# A nanobody against a molybdopterin-guanine dinucleotide biosynthesis protein

The starting design was a 124-residue nanobody set against a mostly helical surface of a molybdopterin-guanine dinucleotide biosynthesis protein from Propionibacteriaceae. All structures and binding effects described here were computed, and none was measured in an experiment.

Target sequence, possibly one domain of the protein: MPHEDSPEKLARMHTWLDLVATEAGVEPEALAANQDALLDLISTVAHGPSRPGAPLTAFLVGVAVGRGADAADLIGRVDRLAAQTPS

Starting design: QVQLQESGGGLVQAGGSLKLSCTASGLTFKYFSMGWFRQIARKKREFVASISSYGGTTNYLDSVKGRFIISRDDAKNTLYLQMNSLKPEDTAVYYCAAAALYGVTKKAERYNYWGQGTQVTVSS

Numbering is sequential along each chain and follows no antibody scheme. The binder's CDR3 made most of the interface, spanning target P7 and L10, the surface around H14 and Q35, and the acidic pair D36 and D40. Binder Y31 in CDR1 and S53 in CDR2 also met target H14.

## CDR2 and the middle of CDR3

Step 1, T57V, was predicted to strengthen binding. The CDR2 threonine had only grazed target A32, whereas valine packed against A32 and A33, and binder V104 gained a backbone-to-backbone hydrogen bond with A32. Trading a hydroxyl for a methyl probably suited these small nonpolar residues. This design became the current lead.

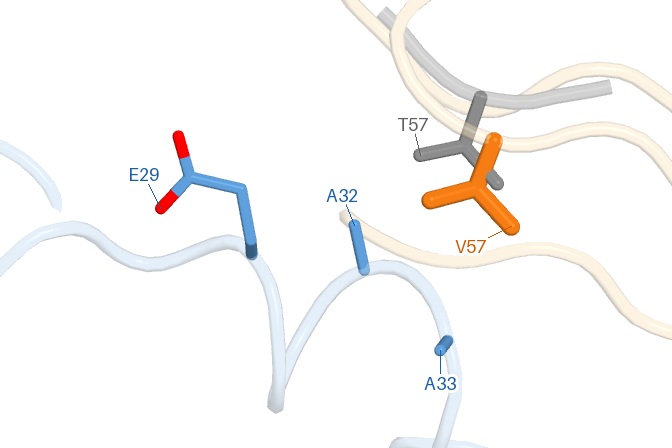
T57V beside target E29, A32 and A33, with the old side chain gray, the new one orange and target residues blue. These views use one predicted model apiece and draw its polar contacts as dashes; only those that persist from model to model count as bonds in the text.

In step 2, A100P was predicted to weaken binding greatly. The CDR3 alanine had rested on target L10, and the proline variant had no reliable placement on the target. Proline restricts the backbone, which the loop may not have tolerated with its existing neighbors.

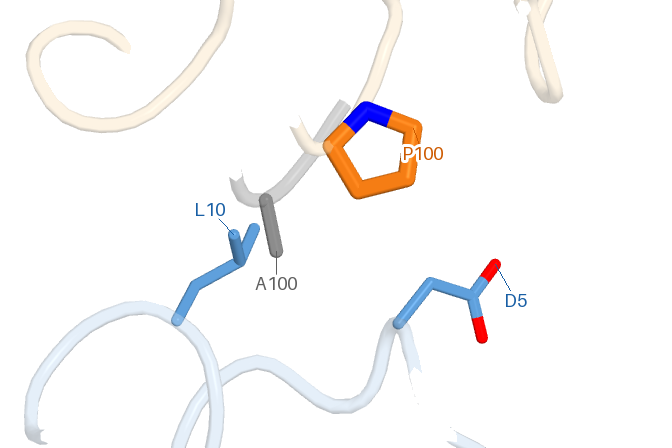
A100P with target D5 and L10.

G103Q, in step 3, brought a large predicted weakening. Binder G103 had hydrogen-bonded to target Q35 through its backbone, and with glutamine no convincing complex emerged. This part of CDR3 may have lacked room for a side chain.

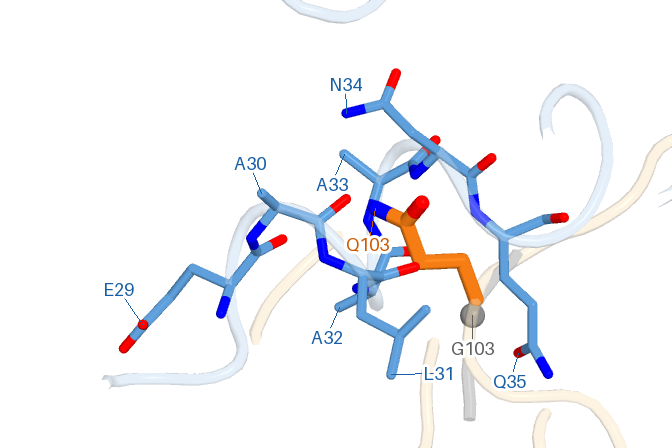
G103Q laid onto the earlier design's pose, beside target E29 through Q35.

Step 4 combined A100P with L101G and was predicted to strengthen binding. Proline kept the packing on target L10 and added a backbone hydrogen bond to Q35. Leucine had packed on Q35, while glycine only brushed target M13, H14 and Q35. Elsewhere, binder F32 gained packing on target L10 and A11, and binder Y102 gained a hydrogen bond to the backbone of target D18.

Since A100P alone had fared poorly, a flexible neighbor plausibly let the loop accommodate the rigid proline. L101G was not tried by itself. Both changes joined T57V in the current lead.

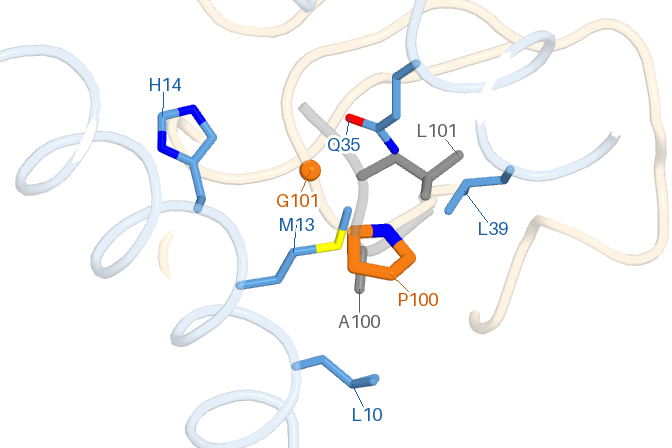
A100P and L101G among target L10, M13, H14, Q35 and L39.

S52P was predicted to weaken binding sharply in step 5. The CDR2 serine had lain against target A32, and the variant could not be placed with confidence. Proline may have distorted the backbone next to binder S53, which bonded to target H14.

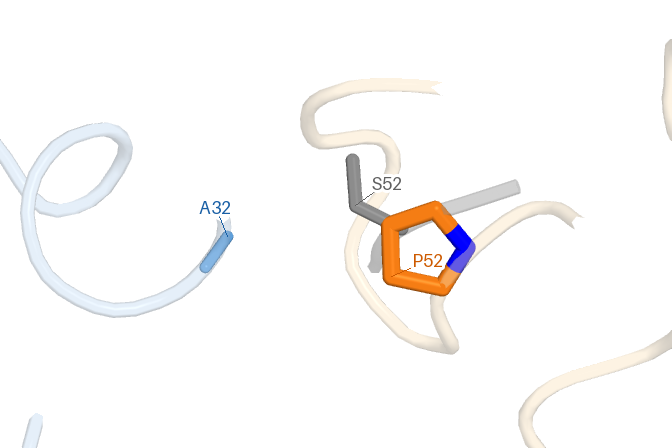
S52P next to target A32.

For T105H in step 6, the prediction was much weaker binding. This CDR3 threonine had both packed on target D36 and hydrogen-bonded to it. Histidine gave no dependable bound structure, perhaps because its ring could not fit where the small hydroxyl-bearing side chain had.

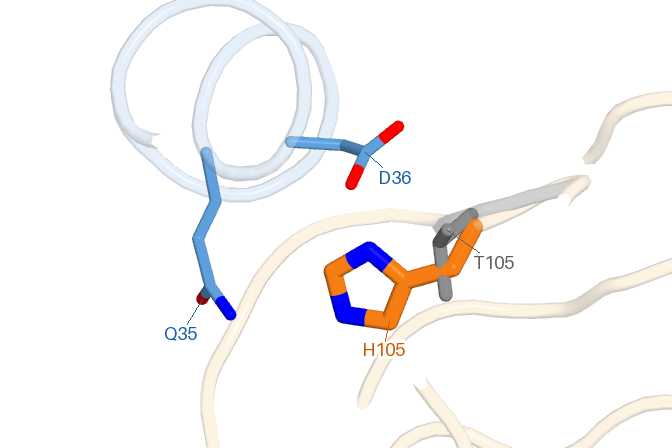
T105H laid onto the earlier design's pose, near target Q35 and D36.

Step 7 paired S52G with T105N, which together were predicted to weaken binding. Glycine lost the contact with target A32, and asparagine only skimmed target Q35 and D36. Binder Y54 gained a hydrogen bond to target E27 and packing on A32, and binder Y102 bonded to the backbone of target L17, but these gains apparently did not compensate. The step could not separate the two changes, and neither was kept.

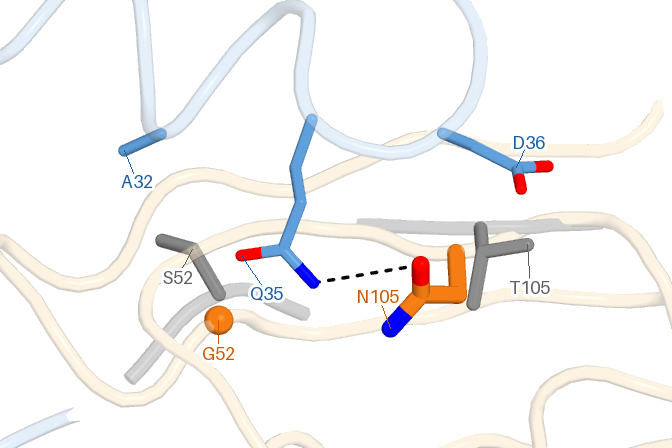
S52G and T105N with target A32, Q35 and D36.

## CDR3 from its base to its middle

Y113F, in step 8, was predicted to strengthen binding. At the end of CDR3, tyrosine had packed on target P7 and L10 and hydrogen-bonded to the backbone of D5. Phenylalanine kept the packing and gave up the bond, so the contacts alone did not explain the gain. Possibly the bond had not repaid the cost of taking the hydroxyl out of water. The change was carried into the current lead.

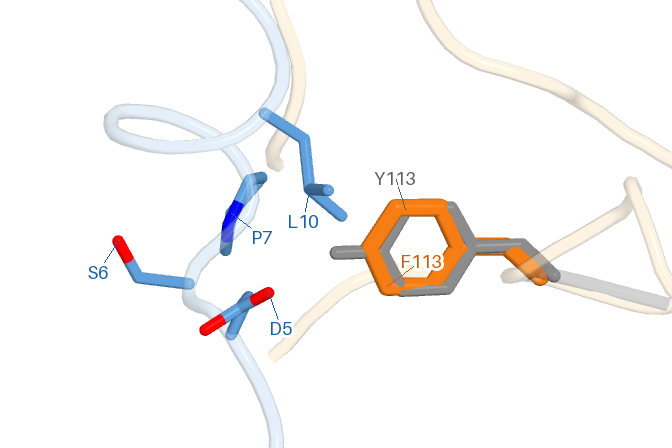
Y113F beside target D5, S6, P7 and L10.

Step 9 introduced G103P and N112S, and predicted binding weakened greatly. Binder G103 had bonded to target Q35, and binder N112 had packed on target L10. The variant had no trustworthy pose. Proline lacks both glycine's flexibility and its backbone NH, which may have mattered, although N112S could also have contributed.

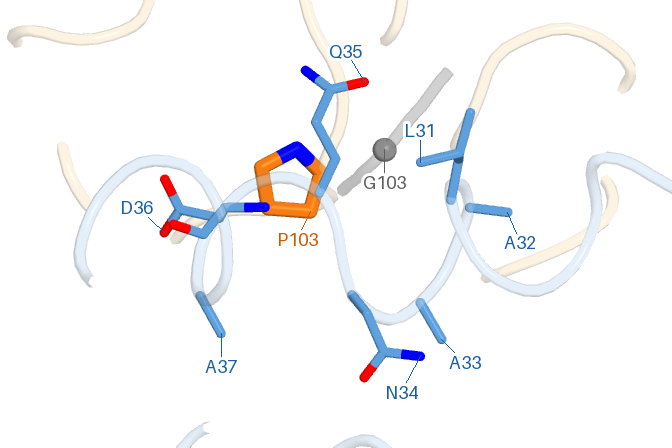
G103P laid onto the earlier design's pose, along target L31 through A37.

In step 10, F113A was predicted to weaken binding. Alanine made no lasting contact where the ring had covered target P7 and L10. Taken with step 8, this suggested that the position's value lay in nonpolar bulk large enough to reach that patch.

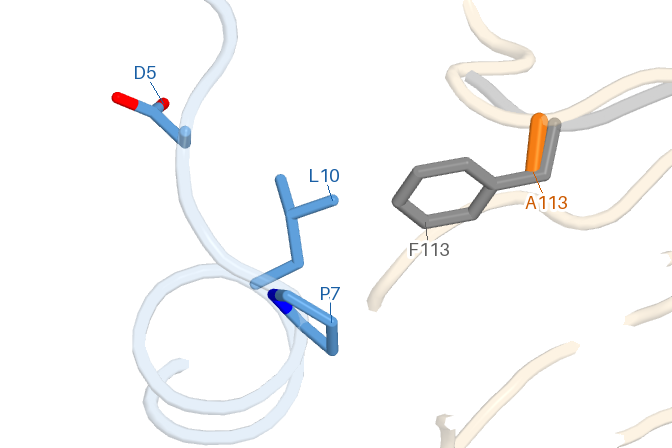
F113A with target D5, P7 and L10.

Y102V left predicted binding about the same in step 11. Tyrosine had packed on target H14, L17, P28 and L31 and hydrogen-bonded to both the side chain and backbone of D18. Valine packed on H14, L31 and A32 and kept the backbone bond to Q35, while binder Y54 gained packing on target E29. The tyrosine's longer reach therefore seemed dispensable, or was offset by the new contacts. The current lead retained Y102.

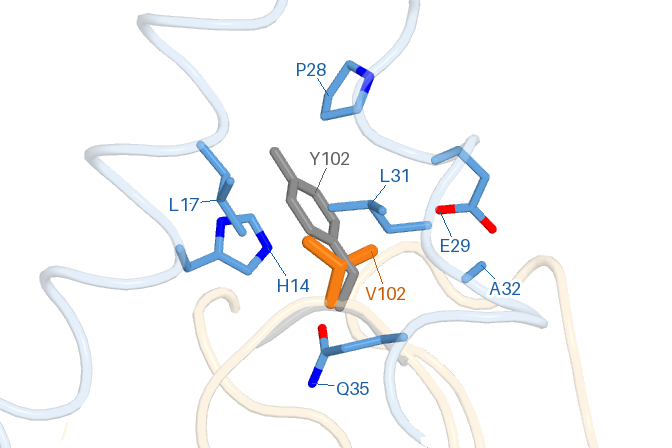
Y102V among target H14, L17, P28, L31, A32 and Q35.

Step 12 made T105N on its own, and it was predicted to weaken binding. Threonine's hydrogen bond and packing with target D36 gave way to glancing contact with Q35 and D36. The change was thus unfavorable even without S52G. Since both asparagine and histidine can form hydrogen bonds, threonine's compact shape and the placement of its hydroxyl probably mattered more than polarity alone.

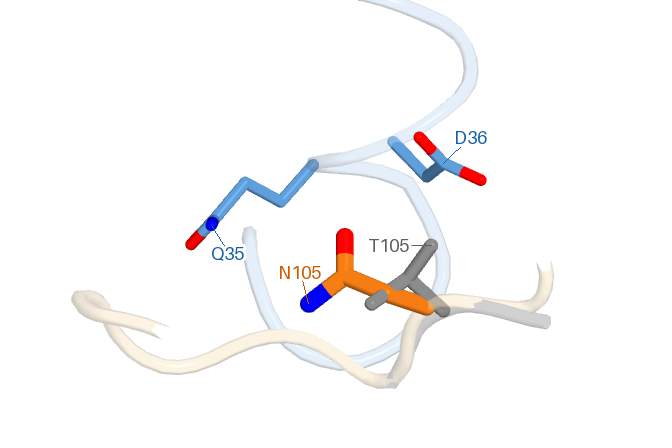
T105N beside target Q35 and D36.

With G103I in step 13, binding was predicted to weaken severely. Glycine's backbone had bonded to target Q35, and the isoleucine variant could not be positioned reliably. Polar and nonpolar replacements had now fared alike, suggesting tight space or a backbone shape that favored glycine.

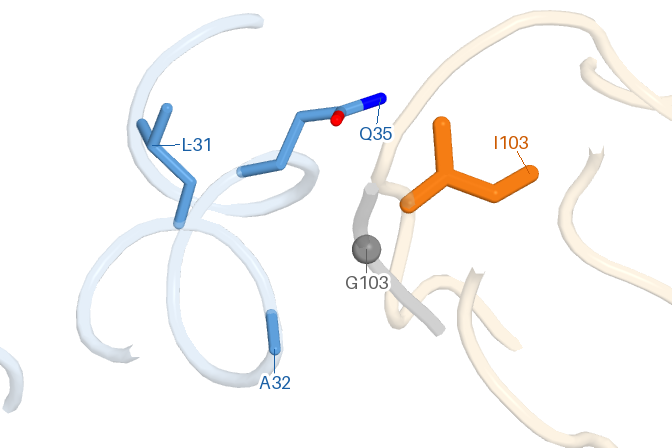
G103I laid onto the earlier design's pose, near target L31, A32 and Q35.

## The L10 patch and the A32 to D40 stretch of the target

Step 14, F32L, was predicted to weaken binding greatly. The CDR1 phenylalanine had packed on target L10 and A11, and leucine yielded no well-defined complex. Being nonpolar was apparently not enough. The flat ring may have fitted this patch better or supported the neighboring binder loops.

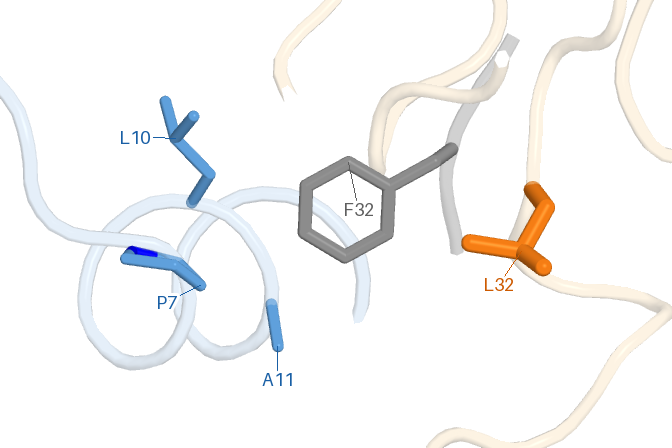
F32L with target P7, L10 and A11.

R110E, in step 15, caused a steep weakening of predicted binding. The CDR3 arginine had formed salt bridges with target D36 and D40 while lying against L39. The glutamate variant had no credible pose, most likely because the change turned attraction to the acidic pair into repulsion.

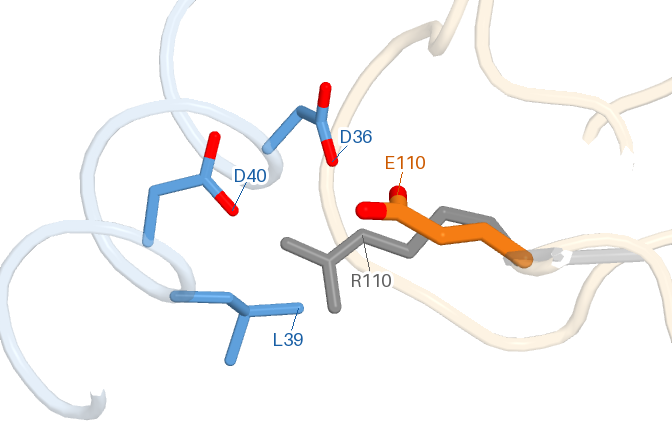
R110E laid onto the earlier design's pose, by target D36, L39 and D40.

In step 16, S52Q and T105A together were predicted to weaken binding by a wide margin. Serine had packed on target A32 and threonine had bonded to target D36, and the variant's placement was uncertain. Glutamine may have been too bulky, and alanine lacked the bonding hydroxyl, but neither change was tested alone.

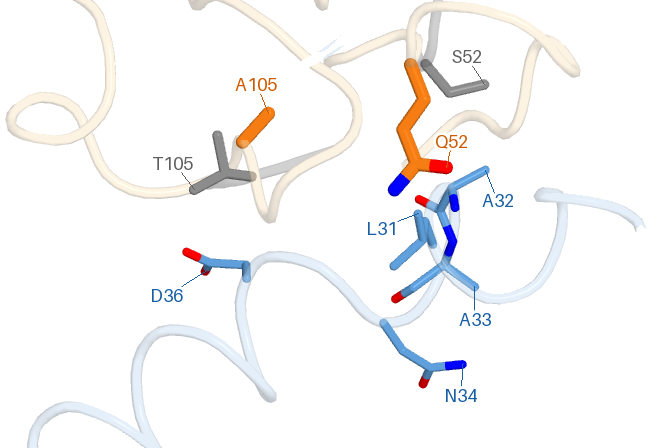
S52Q and T105A laid onto the earlier design's pose, near target L31 through N34 and D36.

## The whole interface

The best design overall was the one from step 8, carrying T57V, A100P, L101G and Y113F. It was predicted to bind far more strongly than the starting design, with moderate confidence in the modelled interface.

Final design: QVQLQESGGGLVQAGGSLKLSCTASGLTFKYFSMGWFRQIARKKREFVASISSYGGVTNYLDSVKGRFIISRDDAKNTLYLQMNSLKPEDTAVYYCAAAPGYGVTKKAERYNFWGQGTQVTVSS

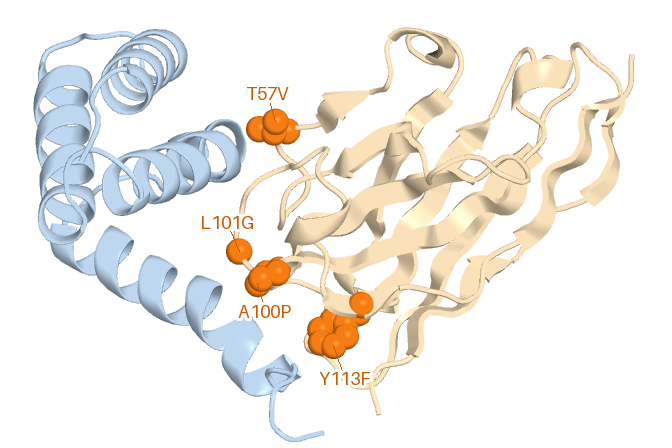
The whole final complex, with the target pale blue, the binder pale orange and side chains that differ from the start as orange spheres.

The predictions favored nonpolar packing on two target patches. Around target P7, L10 and A11, they preferred phenylalanine at binder positions 32 and 113, along with proline at 100 when glycine followed it. At target A32 and A33, they preferred valine at binder position 57, with S52 retained nearby.

Target Q35 was engaged through the backbone of binder positions 100, 102 and 103. Glycine was favored at 103, while either tyrosine or valine at 102 served against target H14 and L31. The target's acidic D36 and D40 were best met by the small hydroxyl-bearing T105 and positively charged R110 of the binder, alongside K107, which was never varied.

The predictions argued against replacing binder G103 or T105, shrinking the rings at 32 or 113, and putting a negative charge at 110. They also disfavored proline at 52, and proline at 100 while leucine remained at 101.